Substitutions in an antibody Fv against a bacterial redoxin domain-containing protein

Target sequence: MTSSWKRSAATLAVFVITLAGCASQAQKGLEKPPSSKPASTRNAAPNFTLKDVDGKPVSLADYKGKVVLLNFWATWCGPCKIEIPWFIEFQKTYKDKGFTVIGVALDDEGWEAVKPYISDKQVNYPVVTGTTAVEQLYGGIDALPTTFIIDKEGRIANTHVGLVSRKEYESDINELLQ

Starting Fv: VH: QVQLQQSGADLVRPGASVKLSCTASGFFIAFFRLHWVKQRPEQGLEWIGRITAEAGRTKYAPKFQDKATLTADTSSNTAYLQLSSLTSEDTAVYYCGRFSSYDSWGQGTTLTVSS VL: DIVMTQSQKLMSTSVGDRVSITCKASQIVDIIVAWYQQKPGQSPKPLIYLASKRHTGVPDRFTGSGSGTDFTLTINNVQSDDLADYFCLQNYVLPYTFGAGTKLELK

Computed backbone of the complex, before any changes:
């Protein structure tokens, strides 16, 4: 098979870029906690109303007054699964201080895939299934995980694409709670 | 520098099948949904479907549900479009790409179905 | 399926002009419309997403506007390099659907 250089070159280029992208974000989180954008430069988070596992409407606008960690994820996304235990602990730690996580699951199977997963992991925060429209309003969620840190006024203070450190999230949350 | 390199032009007979490829550089397809689009001069641009490469999960436009099969190989960073039971209606340029803020397109593959 | 209608199939213009290309959706698509430029023998080049956001490297003379069902791509100070086909896309719901295109040519 005369394609060995082609496979090796393509694999190396792809592997390096993925490692550099993911590793760079995680390393940046460890080296320098990200700071939120100044309030005057923040854009409003696009509103949505989506249904939870019980069919109850969840609207982002109803969470004004709270810091929101809005996480786009899927049950098949490996890096997403690494973050979810941290979000469960954040919900316990910060819920009574004006904070919530909201998970937006992007599984094509909807609740058929999502419901068993969140039950098994004992997810303690609101989870909804996403729509193409909501993904697009947030810039097109084609990379997972993607997480938006939303301030108490409903504005996007920070955006995380890919896996970042737990410490980076805690820095974002604590900054906005004060 | 994001690039999507598509396979070369192909000439096939009616009734055959063909598999077109799209190899990414500058990003890992495992983290992205990849889309396929058909272009004919008189019918314009038509969205065929998308694949979530890590899981092999697909969505198709209804008119392509029985015509197209999308697959991906994350180890080679390559997505594939297979077209079955080819007719002259399948003569077109086929693009792979990403949309929205990540929008980028391959150079296209010309498929000609001729007896 | 949502139909995206570009009523102007062909537009003639001169260098330096301001041109507006319209696109109408058959139902509400919020601001979730993109615009593409395509030259002969080339793949579509992304210009605008979310009705009005320019992609990196797109000149400021390209502006997008609209919401709901009515969308406009405006080209200010048309250059000879801007002579191409222009397509709108709704990516609000699946299946994604494109307008039939508007060809911009020099008169």

The site comprised the target's loop residues W76 and C77 with helical G78 and P79, an acidic loop around D108 and E109, a helix spanning T132 to L137, and the following loop from G139 to L144. Numbering is sequential along each chain; Fv residues are marked heavy or light, and unmarked residues are the target's. Every structure, and every rise, fall or lack of change in affinity, was estimated by computation rather than measured. Each design was built on, and compared with, the incumbent, the best design up to that point.

Design 1. Heavy F28S with heavy E54F was expected to leave affinity about the same, and the starting Fv remained the incumbent. In CDR-H1, serine gave up the phenylalanine's packing on F15 and T18, outside the main site. In CDR-H2, the new ring lay against W76, which glutamate had only grazed. The pose shifted, and gain and loss may have cancelled.

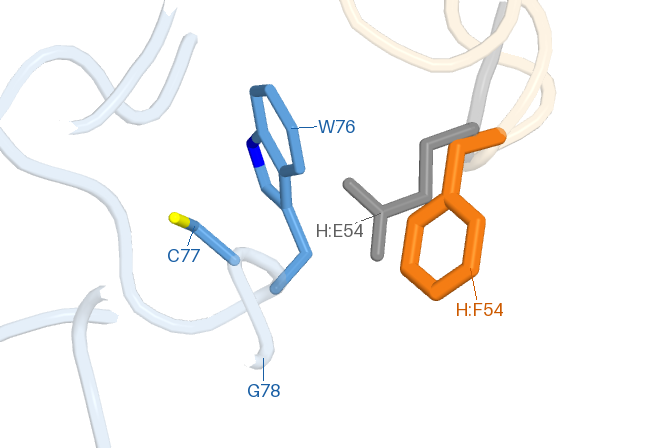
Heavy E54F beside target W76, C77 and G78, with the old side chain gray, the new one orange and target residues blue. In every panel, a dashed line is a polar contact in that particular model; the text counts only contacts that most of the models share.

Design 2. Light N91S and light L94V, both in CDR-L3, were expected to reduce affinity sharply and were discarded. Light N91 had hydrogen-bonded to and packed against Q136, whereas light L94 had scarcely reached T132. The new complex could not be modelled with confidence. Serine may have been too small to support Q136, but the substitutions were not separated.

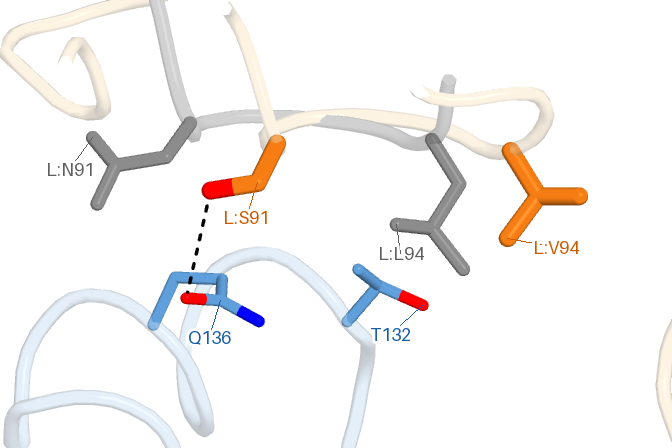
Light N91S and light L94V with target T132 and Q136.

Design 3. For heavy F32Y, no real change in affinity was expected, so the incumbent stood. Either ring packed on D142 and A143. Heavy R98 gained a salt bridge to D142, and heavy S100 moved its hydrogen bond from Q136 to D142, with no net benefit.

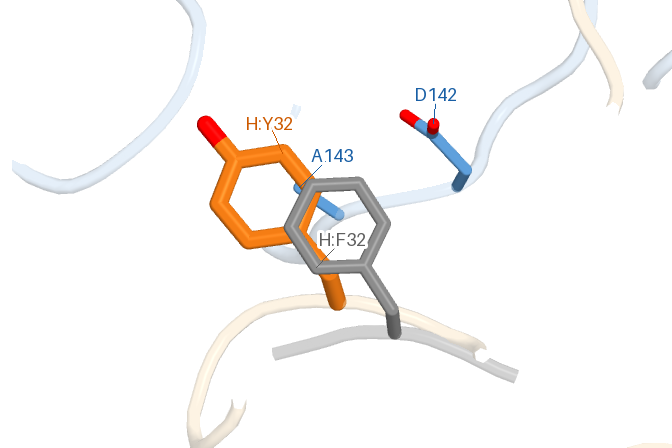
Heavy F32Y with target D142 and A143.

Design 4. Light D30F was expected to reduce affinity greatly and was dropped. The CDR-L1 aspartate had made only marginal contact with L137, and the variant gave no reliable pose. So slight a contact did not explain the loss.

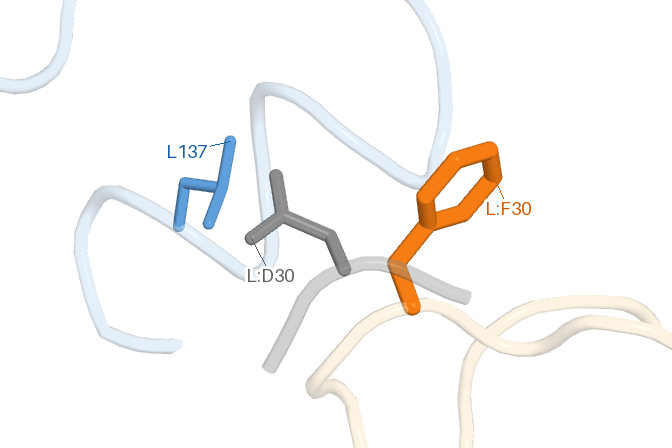
Light D30F with target L137.

Design 5. With heavy S100R came a large expected reduction in affinity, leaving the incumbent in place. This CDR-H3 serine had hydrogen-bonded to Q136. No dependable pose emerged with arginine, which was probably too long for the space.

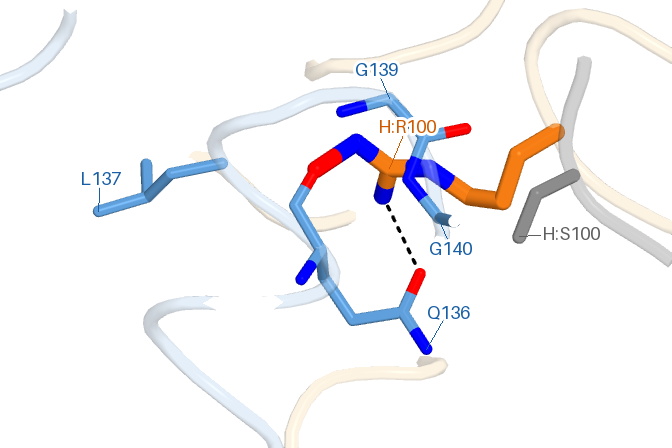
Heavy S100R with target Q136, L137, G139 and G140.

Design 6. Heavy F27W plus light L94E was expected to enhance affinity and became the incumbent. Tryptophan brushed D142 and A143, where phenylalanine had made no stable contact; light position 94 still only skimmed T132. Heavy R98 formed a salt bridge with D142, and backbone hydrogen bonds linked heavy F32 to D142 and heavy F99 to Q136. Heavy S100 and light Y96 lost their bonds to Q136, and heavy K59 left D108. Any benefit seemed indirect and could not be assigned to either substitution.

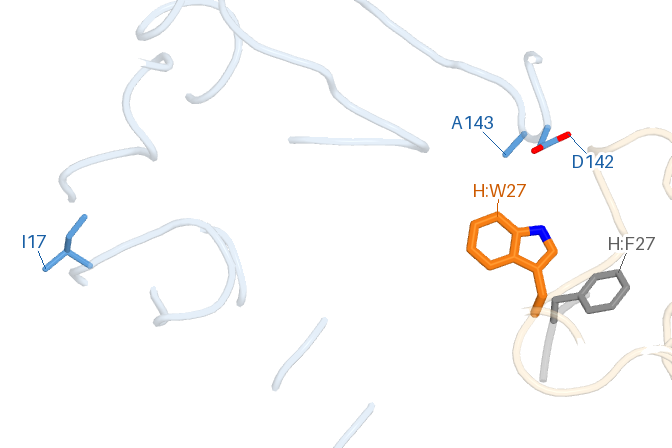
Heavy F27W with target I17, D142 and A143.

Design 7. Combining heavy R98Y and light N91L was expected to reduce affinity markedly, and design 6 was retained. Tyrosine, lacking arginine's charge, forfeited the D142 salt bridge. Leucine still packed on Q136 but could not hydrogen-bond through its side chain. The pose moved, and heavy F32, heavy F99 and heavy S100 lost their bonds, although the serine reconnected with Q136.

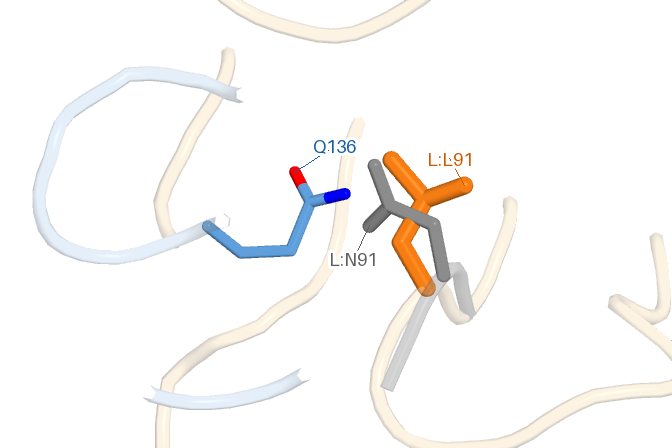
Light N91L with target Q136, the old binder laid onto the new pose.

Design 8. Heavy S100Y was expected to reduce affinity steeply and was not kept. In the incumbent, the serine rested on G140 and hydrogen-bonded to D142. Tyrosine, like arginine, yielded no trustworthy pose, suggesting that only a small side chain fitted so near the target backbone.

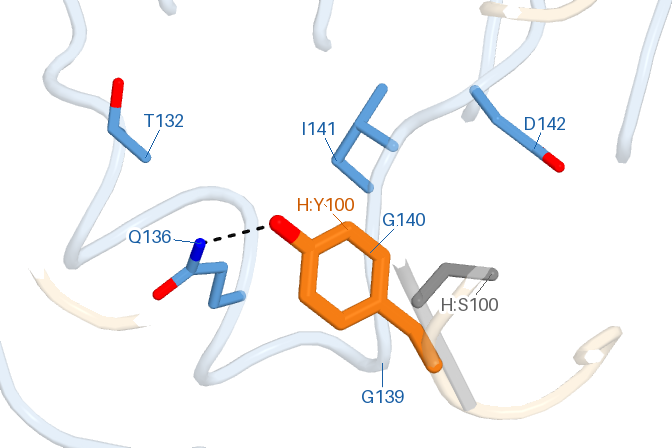
Heavy S100Y with target T132, Q136, G139, G140, I141 and D142.

Design 9. Heavy F31Y together with heavy Y102N was expected to enhance affinity, and both were carried forward. Heavy F31 had packed on A143; the tyrosine made a backbone-to-backbone hydrogen bond with L144, while heavy F32 lost its equivalent bond to D142. Heavy position 102 remained at the fringe of D142. Because the new bond did not involve the added hydroxyl, a repositioned CDR-H1 seemed plausible, though neither substitution was tested alone.

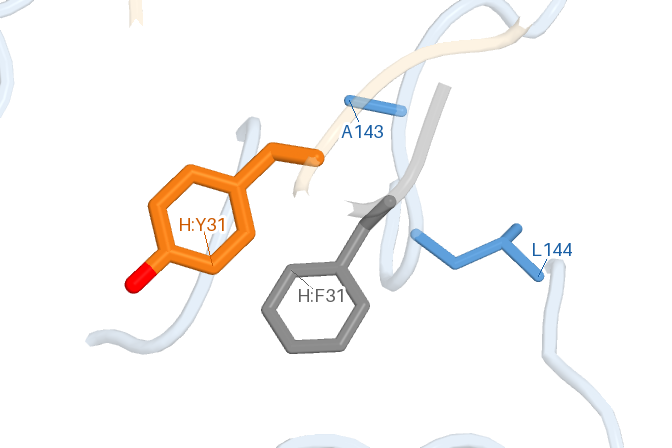
Heavy F31Y with target A143 and L144, the old binder laid onto the new pose.

Design 10. Expected affinity was essentially unchanged by light N91D, and design 9 stayed. The similarly sized aspartate still packed on Q136, now with a backbone hydrogen bond. Heavy N102 and light Y96 gained bonds to D142 and Q136, respectively, while heavy F99 lost its bond and heavy S100 switched from D142 to G139. These exchanges apparently balanced.

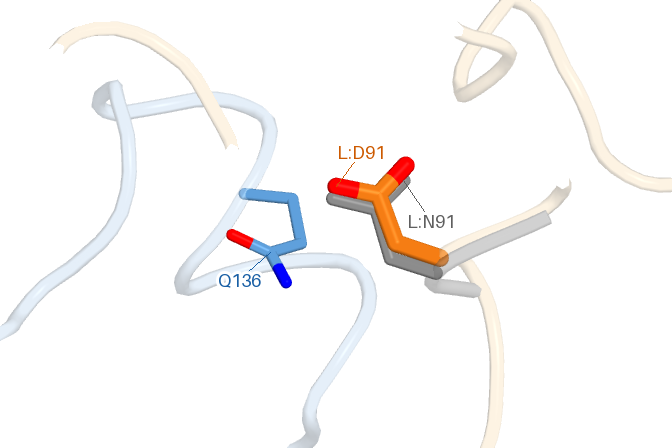
Light N91D with target Q136.

Design 11. The reversion heavy W27F, paired with heavy S101Y, was expected to reduce affinity severely and was rejected. The smaller ring lost the packing that tryptophan had by then made on V161. Heavy S101 had hydrogen-bonded to the G139 backbone through both main chain and side chain; tyrosine merely packed there. The pose shifted, breaking the links from heavy Y31 to L144 and heavy R98 to D142. Either substitution could have been responsible.

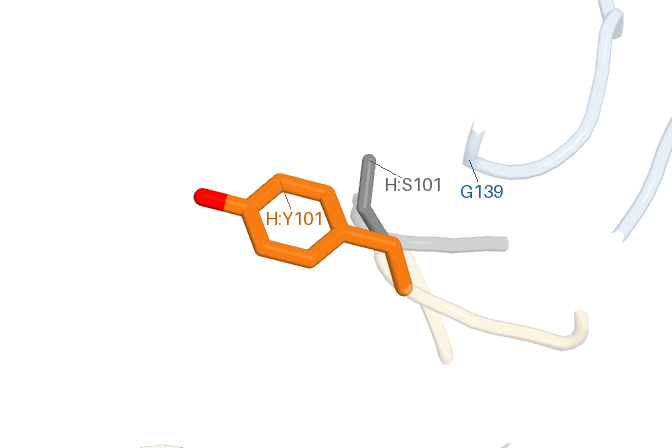
Heavy S101Y with target G139.

Design 12. An enhancement of affinity was expected from heavy F32G, which became the incumbent. Glycine gave up most of the ring's contact with D142. In the shifted pose, however, heavy W27 hydrogen-bonded to the D142 backbone and heavy Y31 packed on C77 and L144, while heavy R33 lost a backbone bond to D142 and heavy R57 left W76. As tyrosine here had been neutral, removing bulk or adding flexibility probably let the neighboring aromatics settle closer.

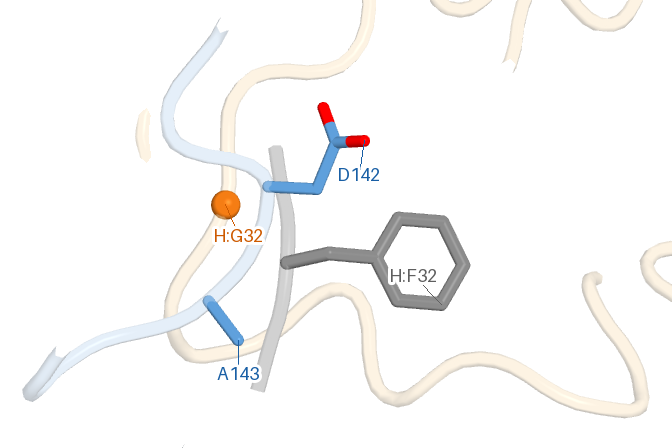
Heavy F32G with target D142 and A143.

Design 13. Heavy W27T with heavy R50L was expected to reduce affinity substantially, so design 12 was kept. Neither new residue held a stable target contact: the tryptophan's bond to D142 and the arginine's salt bridge with D108 both vanished. Heavy Y31 also lost its packing on C77, A143 and L144. Heavy K59 paired with D108 and heavy R33 regained its D142 bond, evidently without compensating.

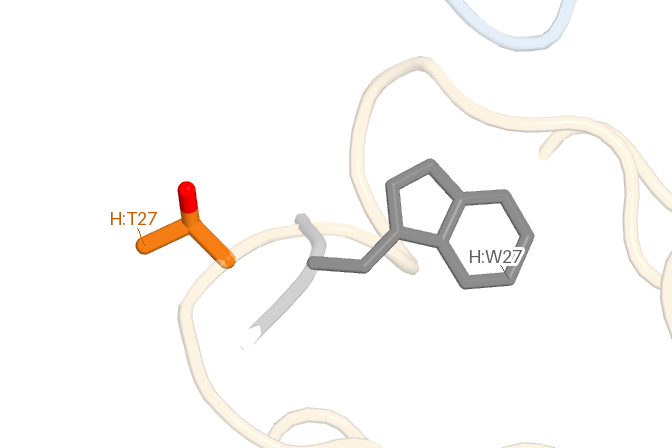
Heavy W27T, with the old binder laid onto the new pose and no target residue near enough to draw.

Design 14. Light N91L alone was expected to have little effect on affinity, and the incumbent stood. Leucine kept the packing on Q136 without the hydrogen bond, and light Y92 lost its backbone bond to A133. Filling this space thus seemed more important than polarity. The result also implicated heavy R98Y in design 7, albeit on a different background.

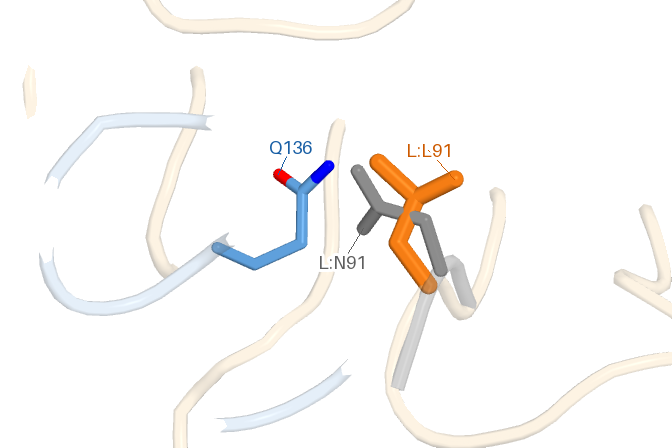
Light N91L with target Q136.

Design 15. Heavy T52I left expected affinity about level and was not adopted. Both branched side chains packed on W76, so the threonine hydroxyl appeared dispensable. Heavy R33 lost a salt bridge with D108, which may have offset any hydrophobic gain.

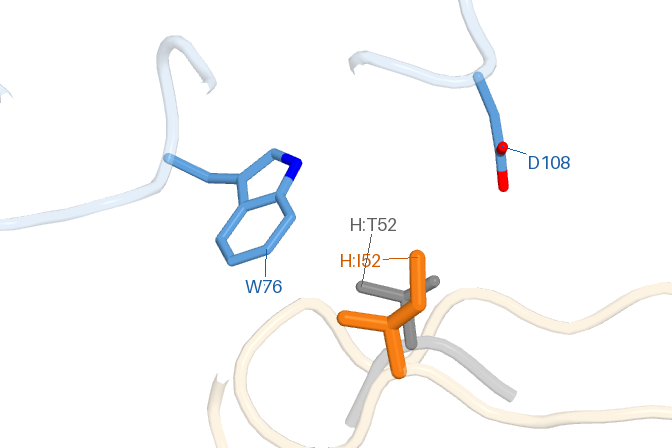
Heavy T52I with target W76 and D108.

Design 12 was the best overall, carrying heavy F27W, heavy F31Y, heavy F32G, heavy Y102N and light L94E. Its interface was modelled with confidence, and its expected affinity was far above that of the starting Fv.

Final Fv: VH: QVQLQQSGADLVRPGASVKLSCTASGWFIAYGRLHWVKQRPEQGLEWIGRITAEAGRTKYAPKFQDKATLTADTSSNTAYLQLSSLTSEDTAVYYCGRFSSNDSWGQGTTLTVSS VL: DIVMTQSQKLMSTSVGDRVSITCKASQIVDIIVAWYQQKPGQSPKPLIYLASKRHTGVPDRFTGSGSGTDFTLTINNVQSDDLADYFCLQNYVEPYTFGAGTKLELK

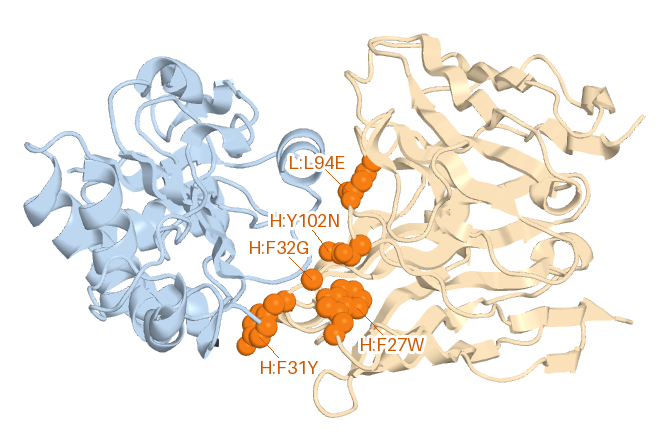
The whole final complex, with the target pale blue, the binder pale orange and side chains that differ from the start as orange spheres.

The predictions favored arginines facing the target's acids: heavy R98 at D142, heavy R33 at D108 and E135, heavy R50 at D108, and heavy R57 at E109. In CDR-H1, they favored heavy W27 at the D142 backbone and heavy Y31 across W76, C77, P79, A143 and L144, with glycine at heavy 32. Heavy S100 and heavy S101 offered small, hydrogen-bonding side chains to the G139–D142 loop, and either threonine or isoleucine at heavy 52 suited W76. On the helix, light I31, light I32 and light L50 covered L137, light Y92 met A133, and light 91 accepted a medium-sized side chain, polar or not, against Q136.

The predictions disfavored bulk at heavy 100 and phenylalanine at light 30. On the weaker evidence of paired substitutions, they also argued against enlarging heavy S101, shrinking heavy W27 or light N91, and removing the charge of heavy R50 or heavy R98.